# Nanobody design against a bacterial HPr domain-containing protein

Target, a bacterial HPr domain-containing protein: MRKPSTKYCAKKTKSFKIVNNSGLHARAAAEFVKVAKKFPADIAVKKGALSVNGKSILAVLMLGAENGDTIEIEATGPKAEEALKHLEELIQAGFHE

Starting nanobody (VHH), with both chains numbered sequentially: DVQLVESGGGVVQPGGSLRLSCVASGYIDSNFSFGWYRQAPGKEREKVAHIYSDGLPYYADSAKGRFTISRDESKNTVYLQMNSLRPEDTAAYYCRAYSLDLSATYWGQGTLVTVSS

A model of the two together, with the target as the first chain:
Amino acid sequence: MRKPSTKYCAKKTKSFKIVNNSGLHARAAAEFVKVAKKFPADIAVKKGALSVNGKSILAVLMLGAENGDTIEIEATGPKAEEALKHLEELIQAGFHE
Amino acid sequence: DVQLVESGGGVVQPGGSLRLSCVASGYIDSNFSFGWYRQAPGKEREKVAHIYSDGLPYYADSAKGRFTISRDESKNTVYLQMNSLRPEDTAAYYCRAYSLDLSATYWGQGTLVTVSS
């Protein structure tokens, strides 16, 4: 049984510019979600006024982030800092594309 | 600053193995990730493998099951073990480093791998 994240509400937030030409499309979104799901922290991804569940492929796709857009990632709970570092490395690697 | 020097490339027959090395010098710490990329003649550079700062690996579909990325932090060296090589693996292989603390990317000069009979 996973521990509730509220007691471990270490909230970490960082913004990243999308660097791959295709942006956060189906393949990049799938890779994002795969990485995000490795961590117990809750992951929210924001662009402008939109905030979506970073562990939902459909939600991430609906964000509509393109090359040059800035997204904000908020990780809350256990391993939040580690999750954010991993996602930063992924984004800066162009989602391995 | 940070410098990356690749080695271990060469000419091998199909089915053979090579181990590439990427030696990093300069200010290297635990907040670096590394990757191997390759570029065949007339093609765009593509990712082969990545190792995150926490040691977790990623492999492109073309590399899964055949290639292994690893890091020896005591030697500041990243390896790519390449097994069951195929002619389509022929390319220049490049090491890349990313510094989380500096938000900076570094590239090596590359090492050539040729797979032919």

All structures and binding outcomes here were computed, and none was measured in an experiment.

## CDR2 and the target's H86 and H96

The first candidate carried Y52F, in CDR2. The binder's Y52 lay against target residues H86, E89 and L90 and hydrogen-bonded to the target's H96. When introduced into this binder, Y52F was predicted to impair binding, and the starting design remained the reference. The mutant could not be placed reliably on the target, so its contacts were unknown. Phenylalanine lacks only the hydroxyl of tyrosine, which suggested that the hydrogen bond to H96 mattered.

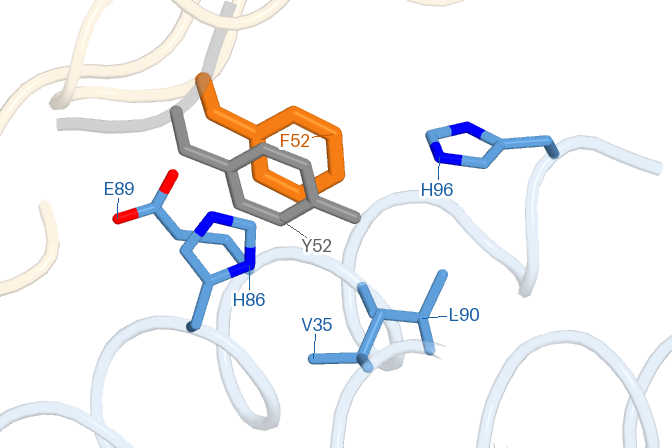
Y52F with target residues V35, H86, E89, L90 and H96, showing the old side chain in gray, the new one in orange and the target's residues in blue. Throughout, dashed lines are the polar contacts of just the one model drawn; the description keeps to bonds found in a majority of the models.

Y52R replaced the same tyrosine, with its ring contacts and its bond to the target's H96, by a long cationic side chain. Predicted target binding of this mutant was greatly diminished, and it was dropped. No dependable binding geometry emerged. Arginine can donate hydrogen bonds, but its flexible chain was probably a poor substitute for a rigid ring beside the target's H86 and L90.

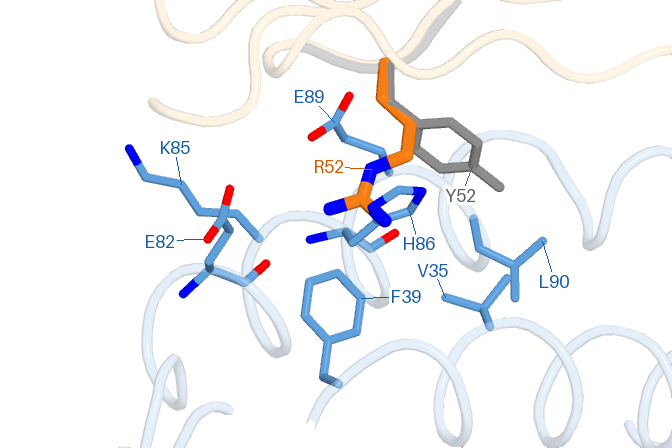
Y52R laid onto the earlier design's pose, with target residues V35, F39, E82, K85, H86, E89 and L90.

D54Q changed a CDR2 aspartate that hydrogen-bonded to the target's H86. Here the mutation lowered predicted binding sharply and was not kept. The model did not settle on a complex. Glutamine is both longer and uncharged, so either change could have spoiled the pairing with the histidine.

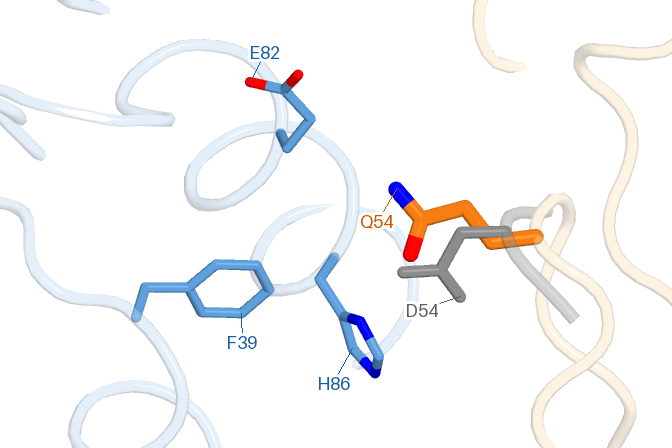
D54Q with target residues F39, E82 and H86.

H50A removed the CDR2 imidazole that rested against the target's H96. The H50A form of the binder was predicted to grip the target far less tightly, and the reference stood. Its placement was too uncertain to read contacts from, but a methyl group would probably have left H96 without the support of a neighboring ring.

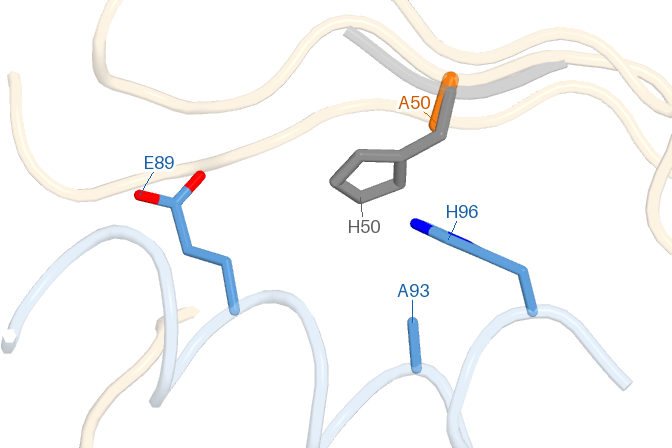
H50A laid onto the earlier design's pose, with target residues E89, A93 and H96.

L56W enlarged a CDR2 leucine that touched the target's H86. This candidate was a predicted improvement on the reference and took its place. W56 kept the contact with H86 and also reached the target's K38, on another helix. The broad indole ring likely covered more of this surface, since it can lie against both a histidine and the aliphatic stem of a lysine.

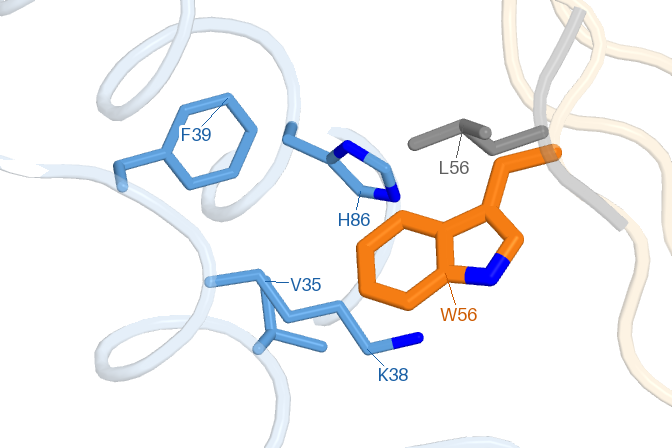
L56W with target residues V35, K38, F39 and H86.

## CDR3 and the target's K14, E88 and Q92

S103E was made on the L56W design, at a CDR3 serine that only grazed the target's K14 and E88. Once it was made, the binder was expected to grip the target more tightly, and this candidate became the reference. E103 formed a salt bridge with K14, on a target strand. It also sat near the like charge of E88, and the binder's Y52 lost its close packing against the target's H96. The new ion pair apparently outweighed both costs.

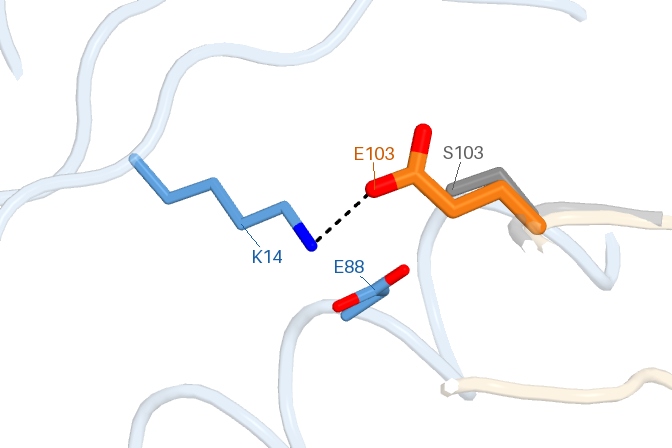
S103E with target residues K14 and E88.

Y98R replaced a CDR3 tyrosine that hydrogen-bonded to the target's E88 and lay across E88 and Q92. Introduced into the reference, it severely impaired predicted binding and was discarded. R98 hydrogen-bonded to Q92 but made no salt bridge with E88, despite their opposite charges.

Elsewhere, the binder's Y52 regained its packing against the target's H96. However, binder S33 no longer nestled against target E89, binder R96 lost its hydrogen bond to the backbone of target Q92, and the salt bridge from binder E103 to target K14 broke. These scattered losses suggested that the tyrosine ring helped to seat the surrounding interface.

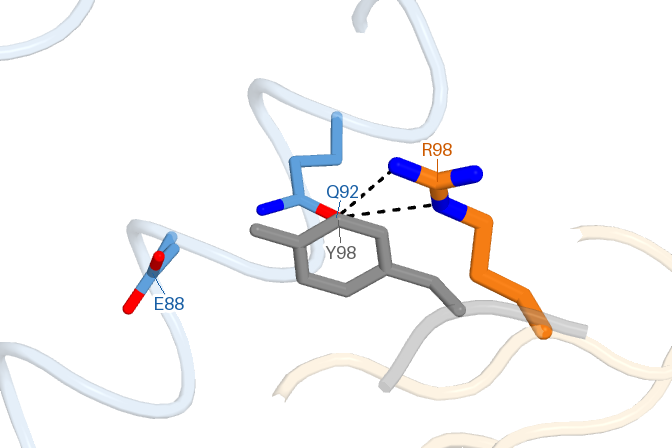
Y98R with target residues E88 and Q92.

## Binder positions 58 and 96, facing the target's E31, H96 and Q92

Y58F removed the hydroxyl from a CDR2 tyrosine that, in the reference, leaned on the target's E31 and H96. Predicted target binding of the mutant was preserved, and with no gain the reference was unchanged. F58 touched the same residues, so the hydroxyl seemed to add little.

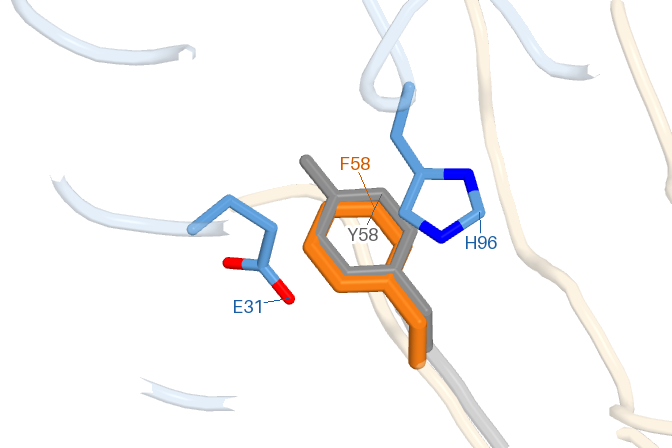
Y58F with target residues E31 and H96.

Y58L put a branched aliphatic side chain in place of that ring beside the target's E31 and H96. Here the mutation lowered computed binding by a wide margin, and Y58 was retained. The prediction gave no trustworthy arrangement of the two chains. Since phenylalanine had been tolerated, the position probably needed the shape and reach of an aromatic ring, and hydrophobicity alone was not enough.

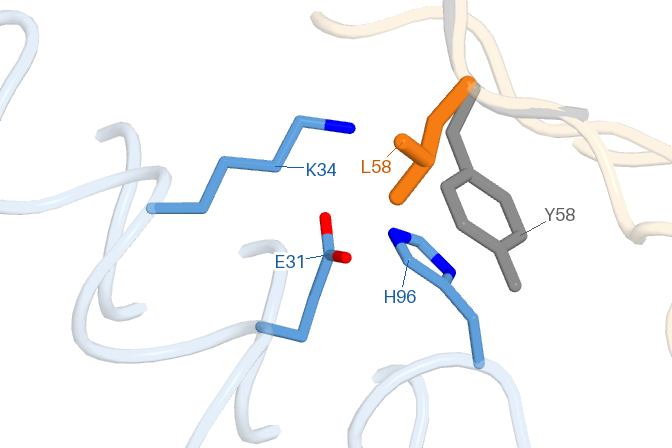
Y58L laid onto the earlier design's pose, with target residues E31, K34 and H96.

R96S shortened the binder's R96, at the base of CDR3, which hydrogen-bonded to the backbone of the target's Q92. The R96S form was predicted to grip the target more tightly and became the reference, carrying L56W and S103E with it. S96 made no persistent contact with the target, so the contacts did not explain the gain. Removing a bulky, charged side chain may have eased crowding or the cost of shedding water.

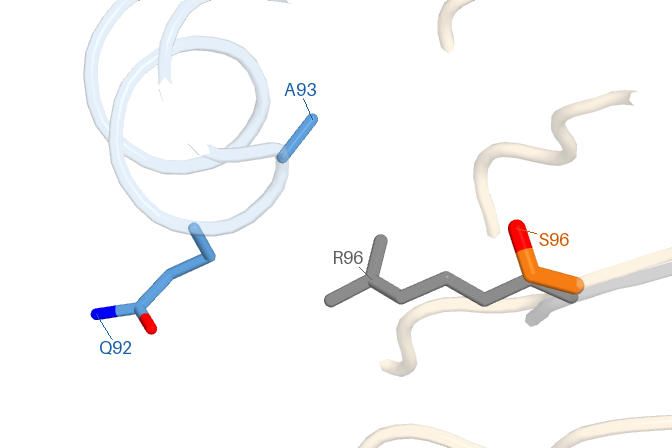
The binder's R96S with target residues Q92 and A93.

Y58F was then tested on this new reference, where Y58 still lay against the target's E31 and H96. The candidate showed essentially no predicted change from the reference and was not adopted. F58 again kept the contacts of the tyrosine, supporting the view that the ring did the work.

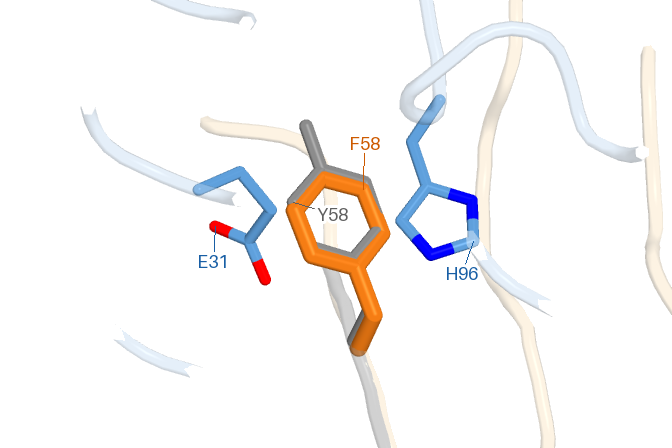
Y58F in the R96S background, with target residues E31 and H96.

## CDR2 along the target's H86 to H96 stretch

W56E exchanged the tryptophan spanning the target's K38 and H86 for a glutamate. With this mutation, the binder was expected to hold the target much more loosely than the reference did, and W56 stayed. The modelled complex was unreliable. A glutamate could in principle pair with K38, but the order of tryptophan over leucine over glutamate suggested that this patch rewarded broad, largely nonpolar coverage.

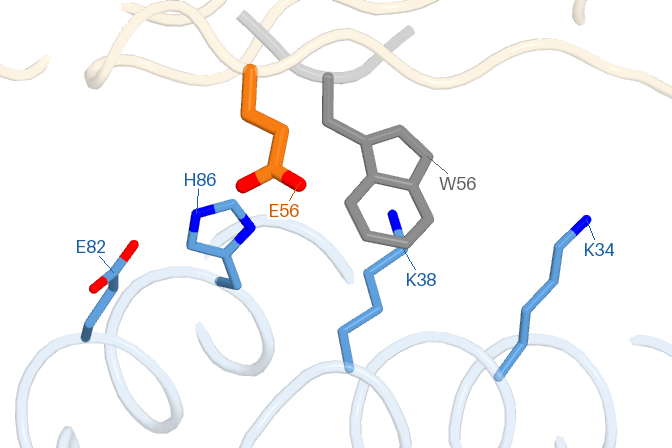
W56E with target residues K34, K38, E82 and H86.

H50L placed a leucine where the binder's histidine met the target's H96. When introduced into this binder, it badly impaired predicted binding and was set aside. No well-defined docking was found. Neither alanine nor the similarly sized leucine had replaced H50, so its flat shape or its polarity probably mattered as well as its volume.

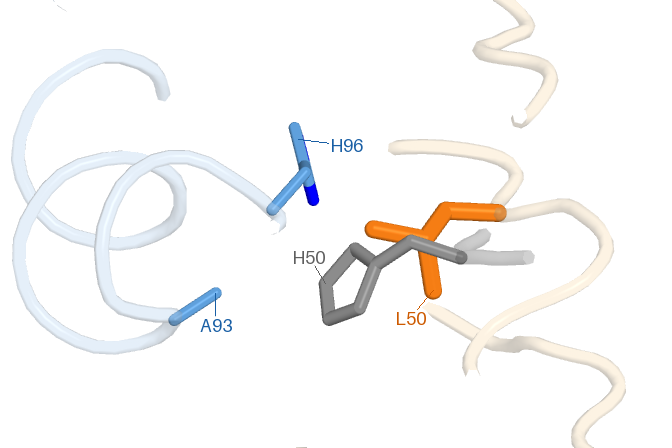
H50L with target residues A93 and H96.

S53K changed a CDR2 serine that hydrogen-bonded to the target's E89 through both backbone and side chain. The mutant's computed target binding was strongly diminished, and S53 was kept. The binder's position on the target became uncertain. Although lysine complements the charge of glutamate, it was likely too long for a spot where the loop backbone itself approached E89 closely.

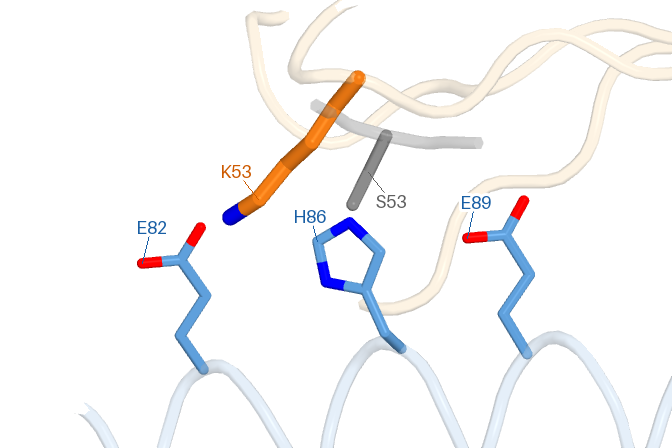
S53K with target residues E82, H86 and E89.

## The side chains around the target's E89

S33G stripped the side chain from a CDR1 serine that touched the target's E89 and hydrogen-bonded to it. Here the mutation kept predicted binding steady, and the reference was retained. G33 made only marginal contact with E89. The serine's bond appeared dispensable, perhaps because the binder's S53 could still satisfy the carboxylate.

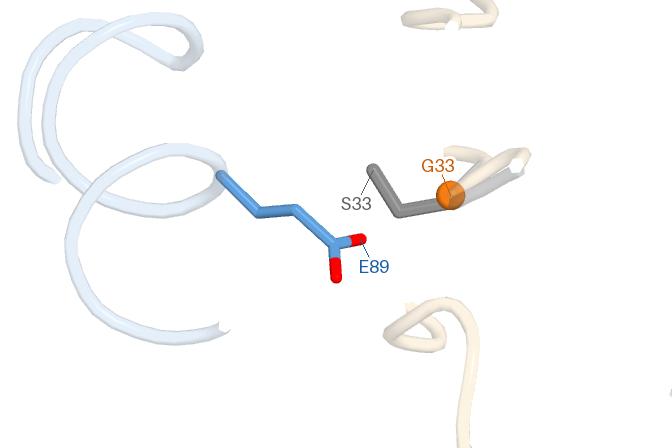
S33G with target residue E89.

Y52N put a small amide in place of the tyrosine that covered the target's H86, E89 and L90 and bonded to its H96. The Y52N form was predicted to grip the target far less tightly and was not carried forward. It yielded no credible bound structure. Asparagine can form hydrogen bonds, but it was probably too short to reach H96 or fill the space left by the ring.

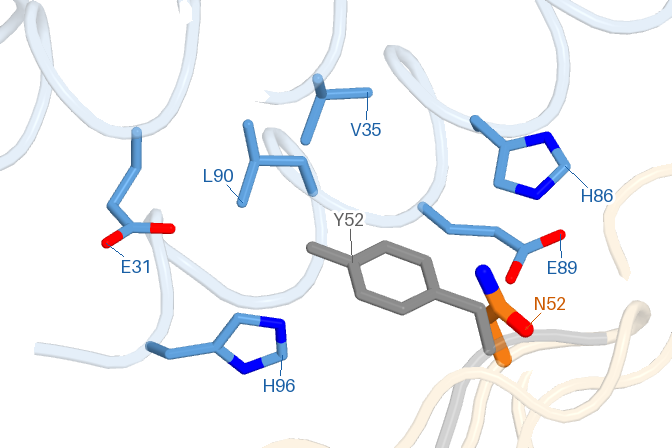
Y52N with target residues E31, V35, H86, E89, L90 and H96.

L100R introduced a positive charge at a CDR3 leucine that lay over the target's K85, E88 and E89. The candidate was predicted to be about level with the reference, which stayed in place. R100 kept those contacts and added a salt bridge with E89. It also came close to the like charge of K85, and the binder's S33 lost its hydrogen bond to E89. Gains and losses seemed to cancel on this patch of mixed charge.

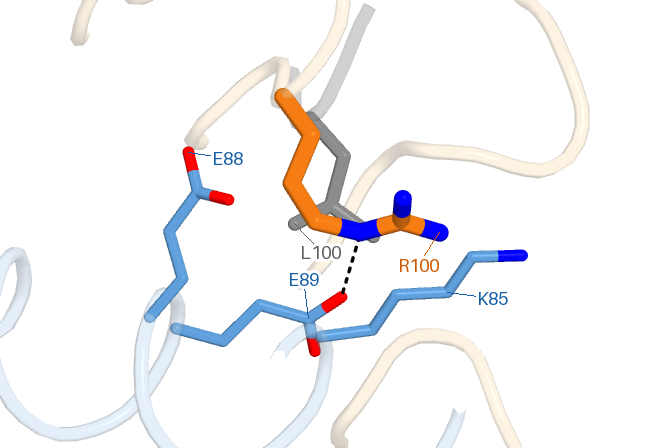
L100R with target residues K85, E88 and E89.

Y52F was revisited with L56W, R96S and S103E in place, and with Y52 still contacting the target's H86, E89 and L90 and hydrogen-bonding to its H96. Once the mutation was made, the binder was expected to grip more loosely than the reference, so the tyrosine was kept. This time the contacts could be read. F52 lay against H86, E89, L90 and H96 but had no hydrogen bond to H96, and the binder's S33 lost its bond to E89. Because that S33 bond had seemed dispensable, the missing hydroxyl was the likelier cause.

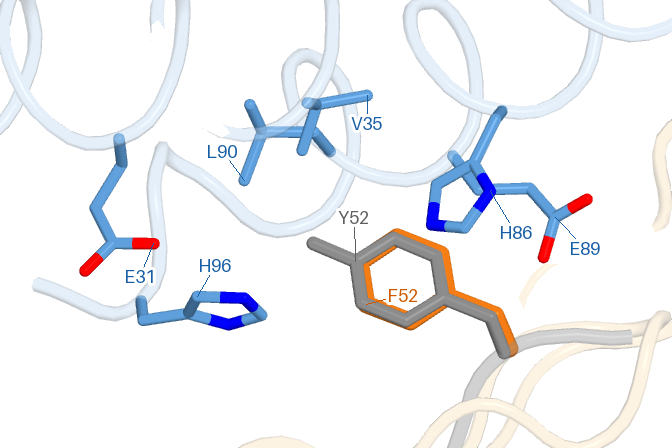
Y52F in the L56W, R96S and S103E background, with target residues E31, V35, H86, E89, L90 and H96.

Y52L substituted an aliphatic side chain for the same tyrosine, which bridged the target's H86, E89, L90 and H96. In this binder it was predicted to impair binding heavily, and it was dropped. The model could not position the mutant with any certainty. Leucine, arginine and asparagine had all cost more than phenylalanine, suggesting that the ring supplied the basic fit and the hydroxyl added to it.

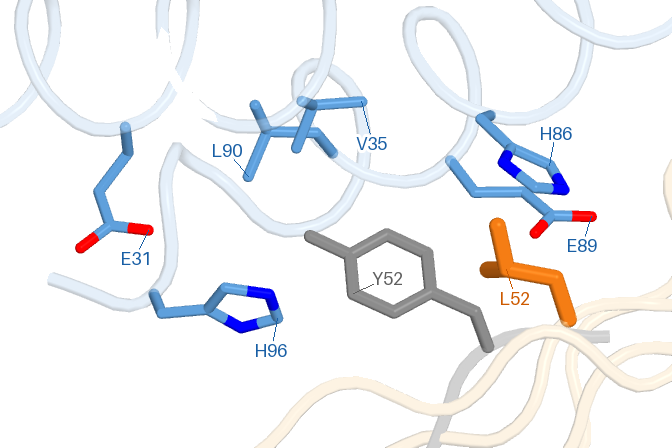
Y52L with target residues E31, V35, H86, E89, L90 and H96.

## The complete interface

The best design overall carried L56W, R96S and S103E: DVQLVESGGGVVQPGGSLRLSCVASGYIDSNFSFGWYRQAPGKEREKVAHIYSDGWPYYADSAKGRFTISRDESKNTVYLQMNSLRPEDTAAYYCSAYSLDLEATYWGQGTLVTVSS

Its predicted binding was far better than that of the starting design, and its interface was modelled with confidence. The binder's framework also took part: K47 hydrogen-bonded to the target's H96, as it had at the start, and D61 formed a salt bridge with the target's R27. The initial hydrogen bond from binder N31 to target K85 was no longer seen. None of these positions was mutated, so their contributions were untested.

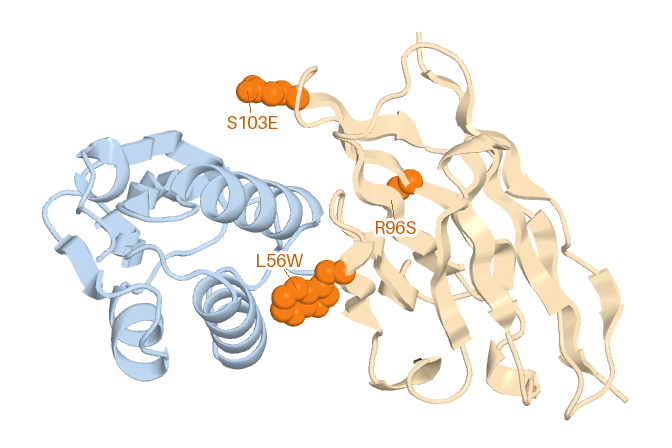
The whole final complex, with the target in pale blue, the binder in pale orange and the side chains that differ from the start as orange spheres.

## What the predictions favored for this target

The predictions favored a binder that covered the target's helix from K85 to Q92 and surrounded the nearby loop residue H96, with CDR2 carrying much of the interface. On the binder, they favored tyrosine at 52 for both ring and hydroxyl, histidine at 50, and tyrosine or phenylalanine at 58. Short polar side chains suited 53 and 54, with serine facing the target's E89 and aspartate facing its H86. Tryptophan at 56 extended coverage to the target's K38.

In CDR3, the favored residues were tyrosine at 98 over the target's E88 and Q92, glutamate at 103 to pair with its K14, and the small serine rather than arginine at 96. Binder positions 33 and 100 were more permissive, accepting glycine and arginine respectively without predicted gain.

The changes to avoid were replacing the rings at binder positions 50, 52, 56, 58 or 98 with non-aromatic side chains, and lengthening 53 or 54. An opposite charge nearby was not sufficient reason for a mutation. The added charge that improved predicted binding replaced a side chain that had hardly been in contact, whereas charges that displaced established packing or hydrogen bonds were neutral at best.